Q: A proline sits in a loop of DrrA, the daunorubicin/doxorubicin resistance ATP-binding protein, just after two glycines and a leucine. How does this 63-residue minibinder meet it?

Target: MSRPAVLVQHLVKQFGTTTAVADATWSANPGAITTVLGPNGSGKTTTMECLEGLQAPTSGTVRVLGADPLTVNPEHRARVGVMLQDGGLPNTVTSGRLLRHLAHLYRNPIPPSELADRLDLTSFEKTTVRRLSGGQRRRLALAAAIIGRPHVLFLDEPAAGLDPHARLDVWDLVTELRNAGVCVIITTHSFEEAERLADHVVVMNEGTVVADGTVQHIAGNDTLENAFFNLTPRQRRSFTSQQWINDPTTMEDSA

Starting binder: MLKISNSIYKQLVFMAAMGGPPEEILEMFKDEIDPELIKIIKEELKKAKNIAEQVQIFEKYKE

Computed backbone of the complex, before any changes:
Amino acid sequence: MSRPAVLVQHLVKQFGTTTAVADATWSANPGAITTVLGPNGSGKTTTMECLEGLQAPTSGTVRVLGADPLTVNPEHRARVGVMLQDGGLPNTVTSGRLLRHLAHLYRNPIPPSELADRLDLTSFEKTTVRRLSGGQRRRLALAAAIIGRPHVLFLDEPAAGLDPHARLDVWDLVTELRNAGVCVIITTHSFEEAERLADHVVVMNEGTVVADGTVQHIAGNDTLENAFFNLTPRQRRSFTSQQWINDPTTMEDSA
Amino acid sequence: MLKISNSIYKQLVFMAAMGGPPEEILEMFKDEIDPELIKIIKEELKKAKNIAEQVQIFEKYKE
């Protein structure tokens, strides 16, 4: 029986009086894409931060490649790649300098020139990160996440805001890595992304896992989108105004 | 009080997540962080046991 590459067991994370994750249990396997869906505030980002070693759980356990992310050494850290949601790339370095710097953190990195070719980075090698377009920045962030040849890859909304061709390029790369045996974890709000990529879907709501399975298991004969909204009921809001538009018949009489 | 912008905080978190040595991470930002704050953060980072503690130190000085 193969061991999961990512294991989350009864995870709780609290920030002061706010409970961001109330109880989360799920796992992810090598060679599979697991998408984590949930509305904002569902605990999905906090759960990822615990797995990435950026936050300590309040209770419960997380394991990545069999180790606690809080106690890992550089060899273990080198097997994990991370793409954070809102960039965080150093703004004043050039794209080329960033990749060369990151390469030195690993014993056997993807050569920066090979990576630049694969992700179409060469045209802006000498451009500082702050001057990149959103799509260029996204490709660079993905390069930074994979340069170490990770066995586990955490991607926070990797295709968000991309034009359709750039989005497909990201999805092709993710699929290539999954097929090579990488355990890929994606947080996303895109049902299309999940339906296209996911071998496994975890739906979070209000700090707990409310569904865990294949797209087919969760959606059945419905769309993943409809299943998602049934699992994560929203507060309906409406104006209390009586009318947006004057009654056309009344309008003619008053004129 | 000495602070780092939210943008610098996110960049420090990125570099920490990549596993870079804390001293090298701060050196990359020497022109963007007050030199006195760099000294303070460097001393605190010597006692951080893991990346989560490093992130907590950066967050302490976030705007």
């Amino acid at each position: 029986m193969s061991r999961p590459a990512v294991l989350v067991q009864h995870l709780v994370k609290q920030f002061g009086t706010t409970t961001a994750v109330a109880d989360a249990t799920w796992s992810a396997n090598p060679g599979a894409i697991t998408t984590v869906l949930g509305p904002n505030g569902s605990g999905k980002t906090t759960t990822m931060e615990c797995l990435e070693g950026l936050q300590a759980p309040t209770s419960g356990t997380v394991r990545v490649l069999g180790a606690d992310p809080l106690t890992v050494n550089p060899e273990h850290r080198a097997r994990v790649g991370v793409m954070l949601q809102d960039g965080g790339l150093p703004n004043t370095v050039t794209s080329g300098r960033l990749l060369r710097h990151l390469a030195h953190l690993y014993r056997n990195p993807i050569p920066p020139s090979e990576l630049a070719d694969r992700l179409d980075l060469t045209s802006f090698e000498k451009t500082t990160v702050r001057r990149l377009s959103g799509g260029q920045r996204r490709r660079l962030a993905l390069a930074a996440a994979i340069i170490g040849r990770p066995h586990v890859l955490f991607l926070d909304e990797p295709a968000a805001g991309l034009d359709p061709h750039a989005r497909l390029d990201v999805w092709d790369l993710v699929t290539e890595l999954r097929n090579a045996g990488v355990c890929v974890i994606i947080t996303t709000h895109s049902f299309e992304e999940a339906e296209r990529l996911a071998d496994h879907v975890v739906v979070m709501n209000e700090g707990t896992v409310v569904a865990d399975g294949t797209v087919q298991h969760i959606a059945g004969n419905d769309t993943l989108e409809n299943a998602f909204f049934n699992l994560t009921p929203r507060q309906r809001r409406s104006f209390t105004s009586q009318q947006w538009i004057n009654d056309p018949t009344t309008m003619e009489d008053s004129a | 009080m000495l602070k780092i912008s939210n943008s610098i905080y996110k960049q420090l978190v990125f570099m920490a997540a990549m596993g870079g040595p804390p001293e090298e991470i701060l050196e990359m930002f020497k022109d963007e962080i007050d030199p006195e704050l760099i000294k303070i953060i460097k001393e605190e980072l010597k006692k951080a046991k893991n990346i989560a503690e490093q992130v907590q130190i950066f967050e302490k000085y976030k705007e």

A: All structures and effects here are computed predictions, with no lab measurement behind them. That proline, target P90, is surrounded by binder Q11, F14, M15, M28 and F29. Binder residues 50 to 52 reach a second patch, around target G53, L54, L70 and R77. Each step is compared with the parent, the best design so far.

Q: What does K10→A do?

A: Binder K10, in helix 1, forms a salt bridge with target D86. The mutation is predicted to be tolerated, with no gain, so the parent stays. Alanine only grazes target G88, which suggests the salt bridge contributes little.

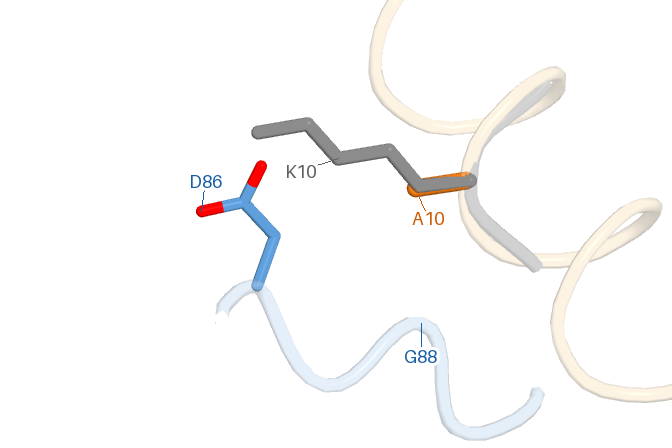
K10→A near target D86 and G88, with the old side chain gray, the new one orange and target residues blue. Throughout, dashed lines are the polar contacts of just the one model drawn; the discussion ignores those that don't recur across predictions.

Q: And Q11→R with V55→I?

A: Binder Q11 lies along target G88 to N91 and hydrogen-bonds to the N91 backbone, while V55, in helix 4, brushes target L54. The pair ranks lower. The binder shifts, R11 rests on target G87 and G88 without that bond, and I55 skims target G53. The lost bond may matter, but neither mutation is isolated.

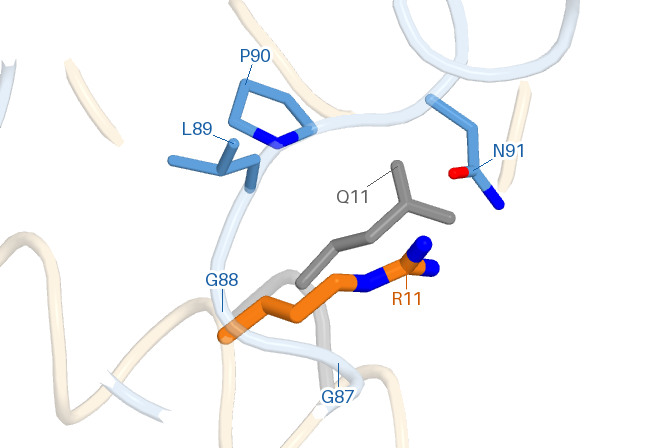
Q11→R beside target G87 to N91.

Q: What about Q11→L alone?

A: This replaces the same hydrogen-bonded glutamine, and it comes out far behind in the prediction. Leucine touches only target G88, the binder moves, and its F14 loses target G88, L89 and P90. A hydrocarbon side chain cannot bond to the target backbone, so the polar tip probably helps position helix 1.

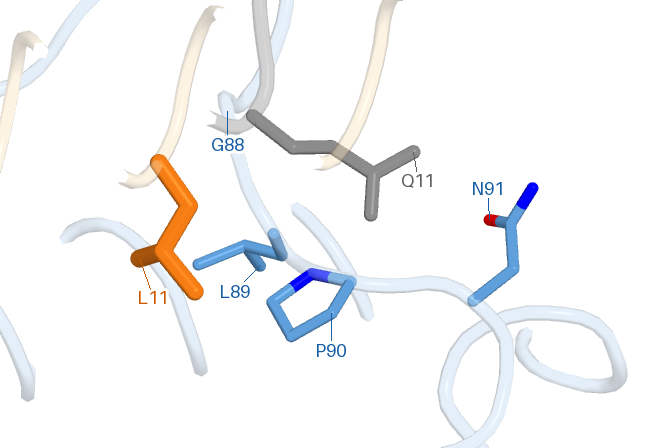
Q11→L beside target G88 to N91.

Q: How does I51→M fare?

A: Binder I51, in helix 4, rests against target R77. Methionine is predicted to diminish binding. It still reaches R77, but the binder settles differently and its Q11 slips off target P90 and N91. Perhaps the stiffer, branched isoleucine holds the orientation better.

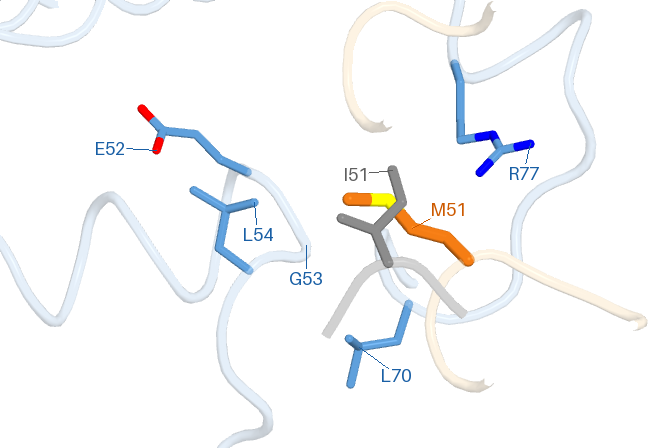
I51→M among target G53, L54, L70 and R77.

Q: And next door, N50→Y?

A: Binder N50 sits in a loop against target L70. The variant is less likely to bind, by the model. Tyrosine meets target T71 instead, and the binder shifts, with F14 and M18 gaining contacts as Q11 loses target P90 and N91. The ring may be too bulky for the original fit.

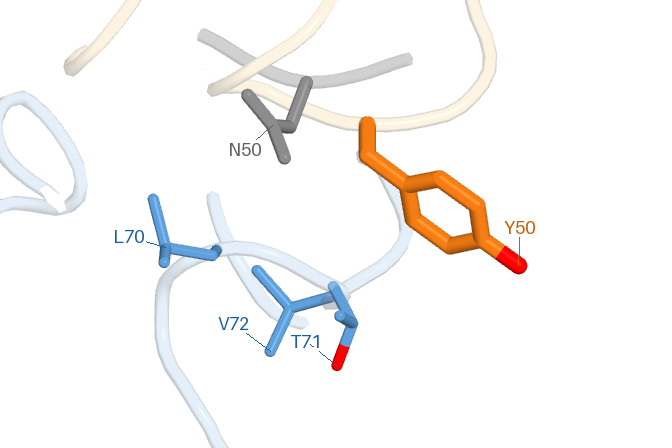
N50→Y near target L70, T71 and V72.

Q: What happens with Q11→E and K39→E?

A: Binder Q11 holds the backbone of target N91, while K39, in helix 3, has no lasting contact with the target. The pair ranks higher and becomes the parent. E11 keeps the backbone bond, adds another hydrogen bond to N91 and stays against target P90. E39 remains off the interface. Glutamate has glutamine's reach and accepts hydrogen bonds through both oxygens, a plausible reason, though E39 may share the credit.

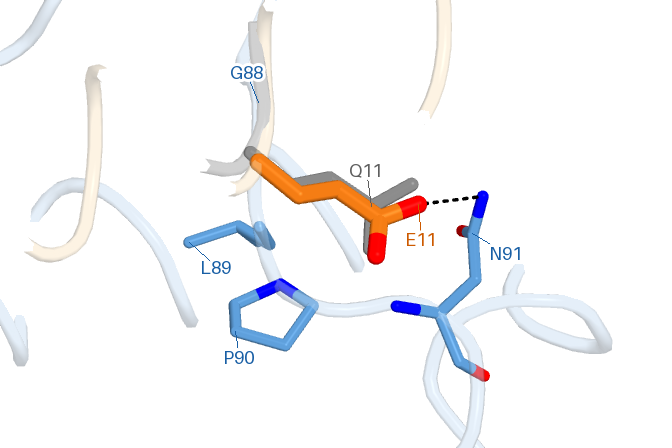
Q11→E beside target G88 to N91.

Q: What about V13→W with I51→L?

A: Binder V13 lightly touches target L54 and L84, and I51 leans on target R77. Together the mutations are predicted to be severely damaging. W13 covers target E52 to L54 and bonds to the G53 backbone, and L51 retains R77. However, binder E11 loses target P90 and the N91 backbone bond. The large indole may pry helix 1 away, although the leucine could contribute.

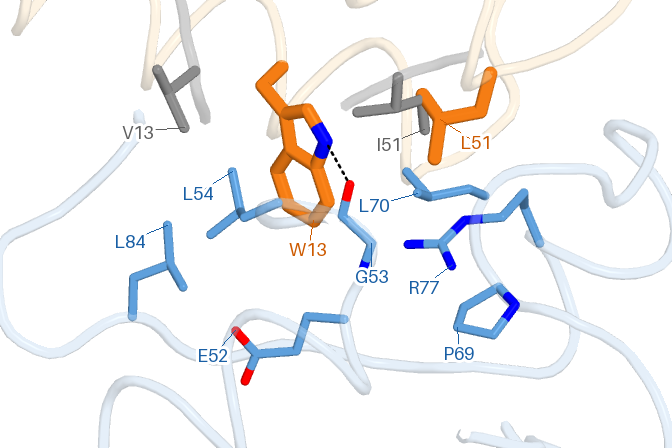
V13→W and I51→L among target E52, G53, L54, R77 and L84.

Q: Does A17→V change anything?

A: Binder A17, in helix 1, just reaches target L54 and L84. Valine ranks level with the parent and is not kept. It fits against target L54 and V82, but the added hydrophobic contact brings no evident benefit.

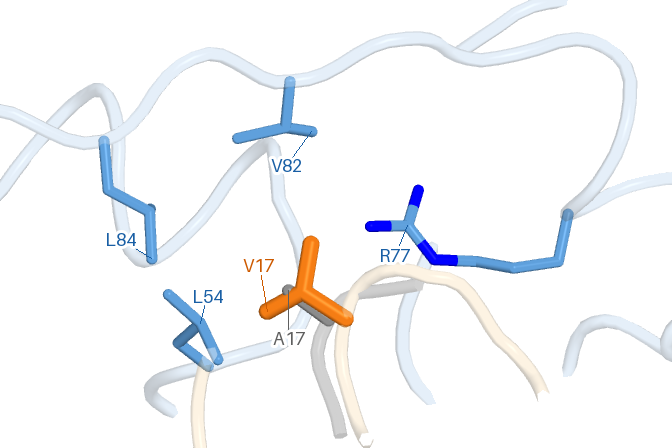
A17→V near target L54, V82 and L84.

Q: And M18→Q?

A: Binder M18, also in helix 1, lies against target L102. Glutamine is predicted to boost binding and is carried forward. It keeps that contact, while binder E24 gains target H101 and binder M28 gains target L98. The binder may sit better along that target helix, but the contacts at position 18 do not explain why.

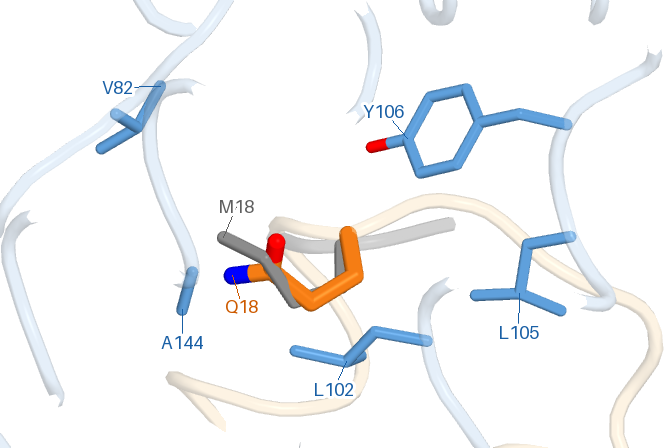
M18→Q near target V82, L102, L105 and Y106.

Q: How about F14→L with E32→K?

A: Binder F14 nestles against target G88, L89, P90 and A144, and E32, in a loop, touches target T92. This variant ranks far lower. The model cannot place it reliably, so its contacts are unknown. Leucine may underfill the space the ring occupies, but the charge reversal could also be responsible.

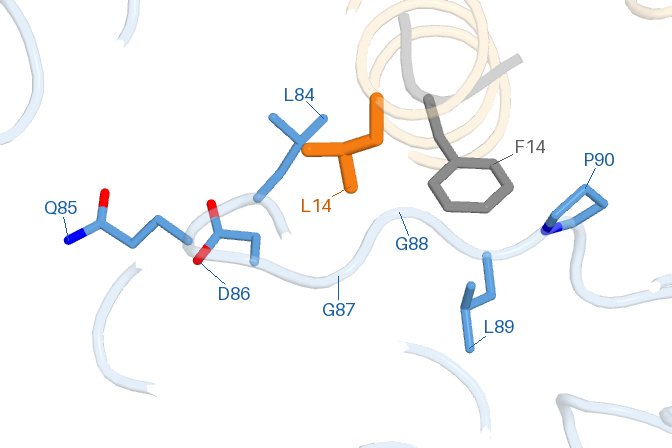
F14→L, laid onto the parent's pose, beside target L84 to P90.

Q: What does M28→F do?

A: From its loop, binder M28 contacts target P90, V93, R97, L98 and H101. Phenylalanine comes out ahead in the prediction and joins the parent. It keeps all of these except L98, and binder I51 picks up target G53. A flat, rigid ring probably suits the surface between proline and histidine better than a flexible chain.

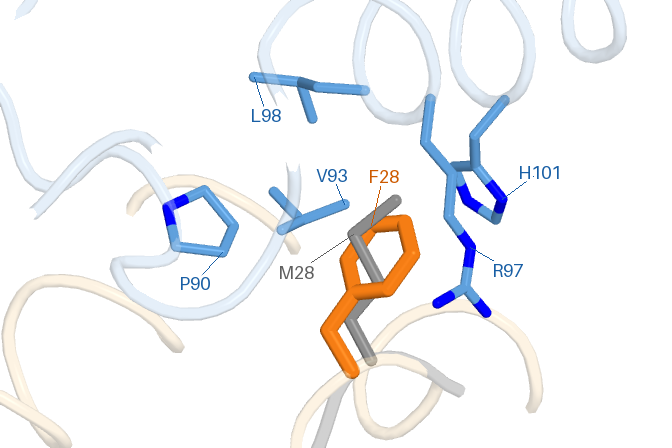
M28→F among target P90, V93, R97, L98 and H101.

Q: And E32→D?

A: Binder E32 rests on target T92. The prediction is essentially unchanged, and the parent stays. The shorter aspartate hardly reaches T92, and binder E24 loses its hydrogen bond to target H101, so neither interaction seems decisive.

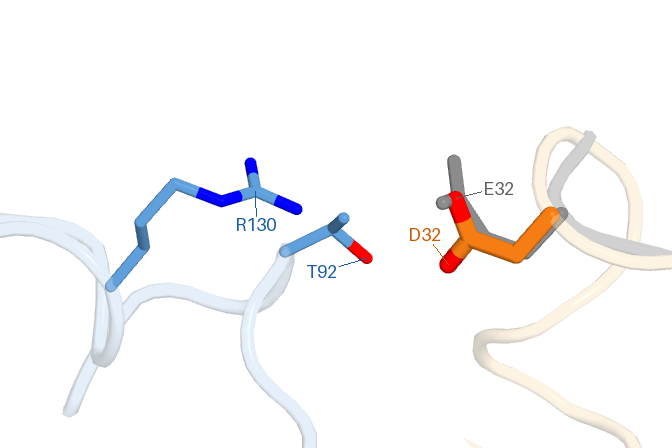
E32→D near target T92 and R130.

Q: What comes of A17→Y with F28→W?

A: In this parent, the backbone of binder A17 hydrogen-bonds to target R77, and F28 covers target P90, V93, R97 and H101. The pair is much less likely to bind, by the model. Y17 meets target V82, while W28 keeps the phenylalanine's contacts apart from R97. Binder E24 loses target H101, and binder E27 loses its salt bridge to R97. Either larger ring might be displacing helix 2.

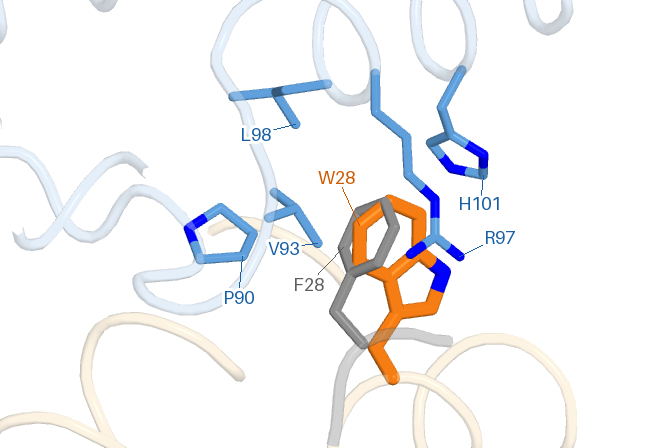
F28→W among target P90, V93, R97 and H101.

Q: And E11→I with F28→Y?

A: Binder E11 hydrogen-bonds to target N91, and F28 spans target P90, V93, R97 and H101. These mutations are predicted to diminish binding sharply. I11 touches P90 but forms no hydrogen bonds, and Y28 retains only V93 and R97. This echoes leucine at position 11, although tyrosine's added hydroxyl may also cost something.

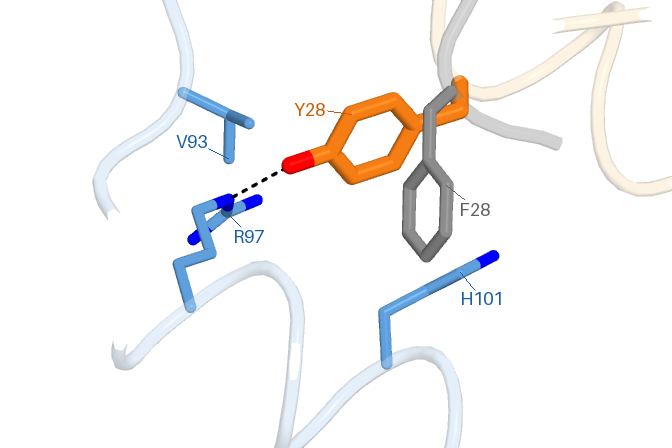
F28→Y near target V93, R97 and H101, with the parent laid onto the new pose.

Q: What about E11→R with V55→A?

A: Binder E11 sits on target P90 and N91, and V55 grazes target L54. The variant falls far behind in the prediction. R11 lies along target G88, L89 and N91 without the hydrogen bonds, and A55 still just reaches L54. Arginine's side chain donates hydrogen bonds where this spot seems to need an acceptor. That fits both arginine variants, though each also changes position 55.

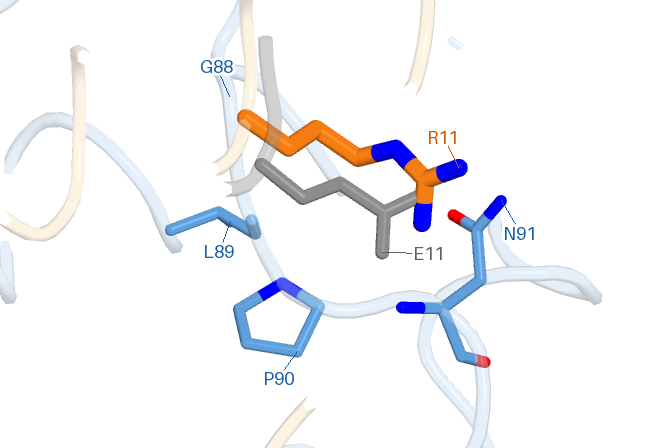
E11→R beside target G88 to N91.

Q: How do E24→N and A52→M fare?

A: Binder E24, in helix 2, hydrogen-bonds to target H101. Binder A52 touches target Q55 and pairs backbone to backbone with target G53. The variant ranks about the same and is not kept. N24 bonds to H101 through its own backbone and reaches target L105, while M52 keeps alanine's contacts and adds target L54, A56 and L70. Either the extra contact adds little or the two effects cancel.

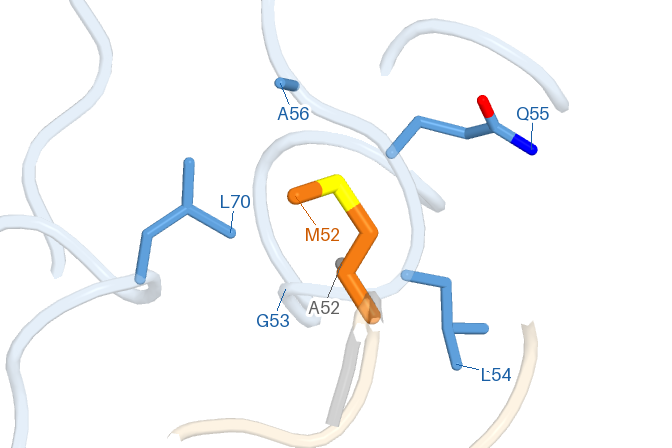
A52→M among target G53, L54, Q55, A56 and L70.

Q: Which design is best overall?

A: The one carrying Q11→E, M18→Q, M28→F and K39→E. It ranks far higher than the start, and its interface is confidently predicted.

Final binder: MLKISNSIYKELVFMAAQGGPPEEILEFFKDEIDPELIEIIKEELKKAKNIAEQVQIFEKYKE

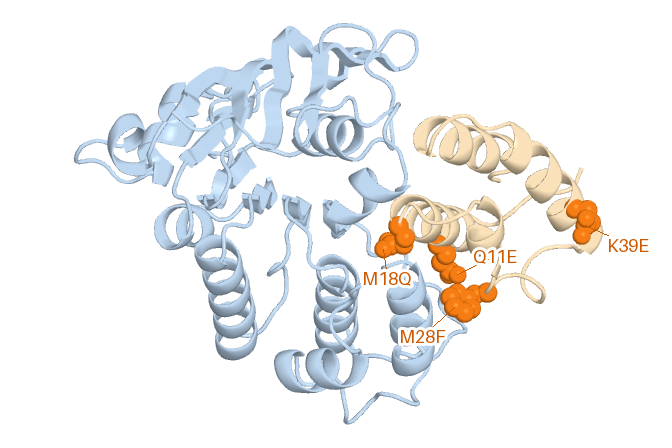
The final complex, with the target pale blue, the binder pale orange and the mutated side chains as orange spheres.

Q: So what does this target want from a binder?

A: The predictions favor a close fit around target P90 and N91. At binder position 11 they favor a hydrogen-bond acceptor, glutamate or glutamine, and every variant with leucine, isoleucine or arginine there ranks lower. Phenylalanine suits position 28, between target P90 and H101, and probably position 14, though that is never changed alone. Glutamine is preferred to methionine at 18.

At the second patch, they favor keeping binder N50 and I51, with the backbone of residue 52 bonded to target G53. Binder positions 10, 17, 24, 32 and 52 accept some change without gain. Larger rings at 13, 17 and 28 look risky, though each appears only alongside another mutation. Above all, the predictions argue against gaining new contacts at the expense of the hydrogen bond to the backbone of target N91.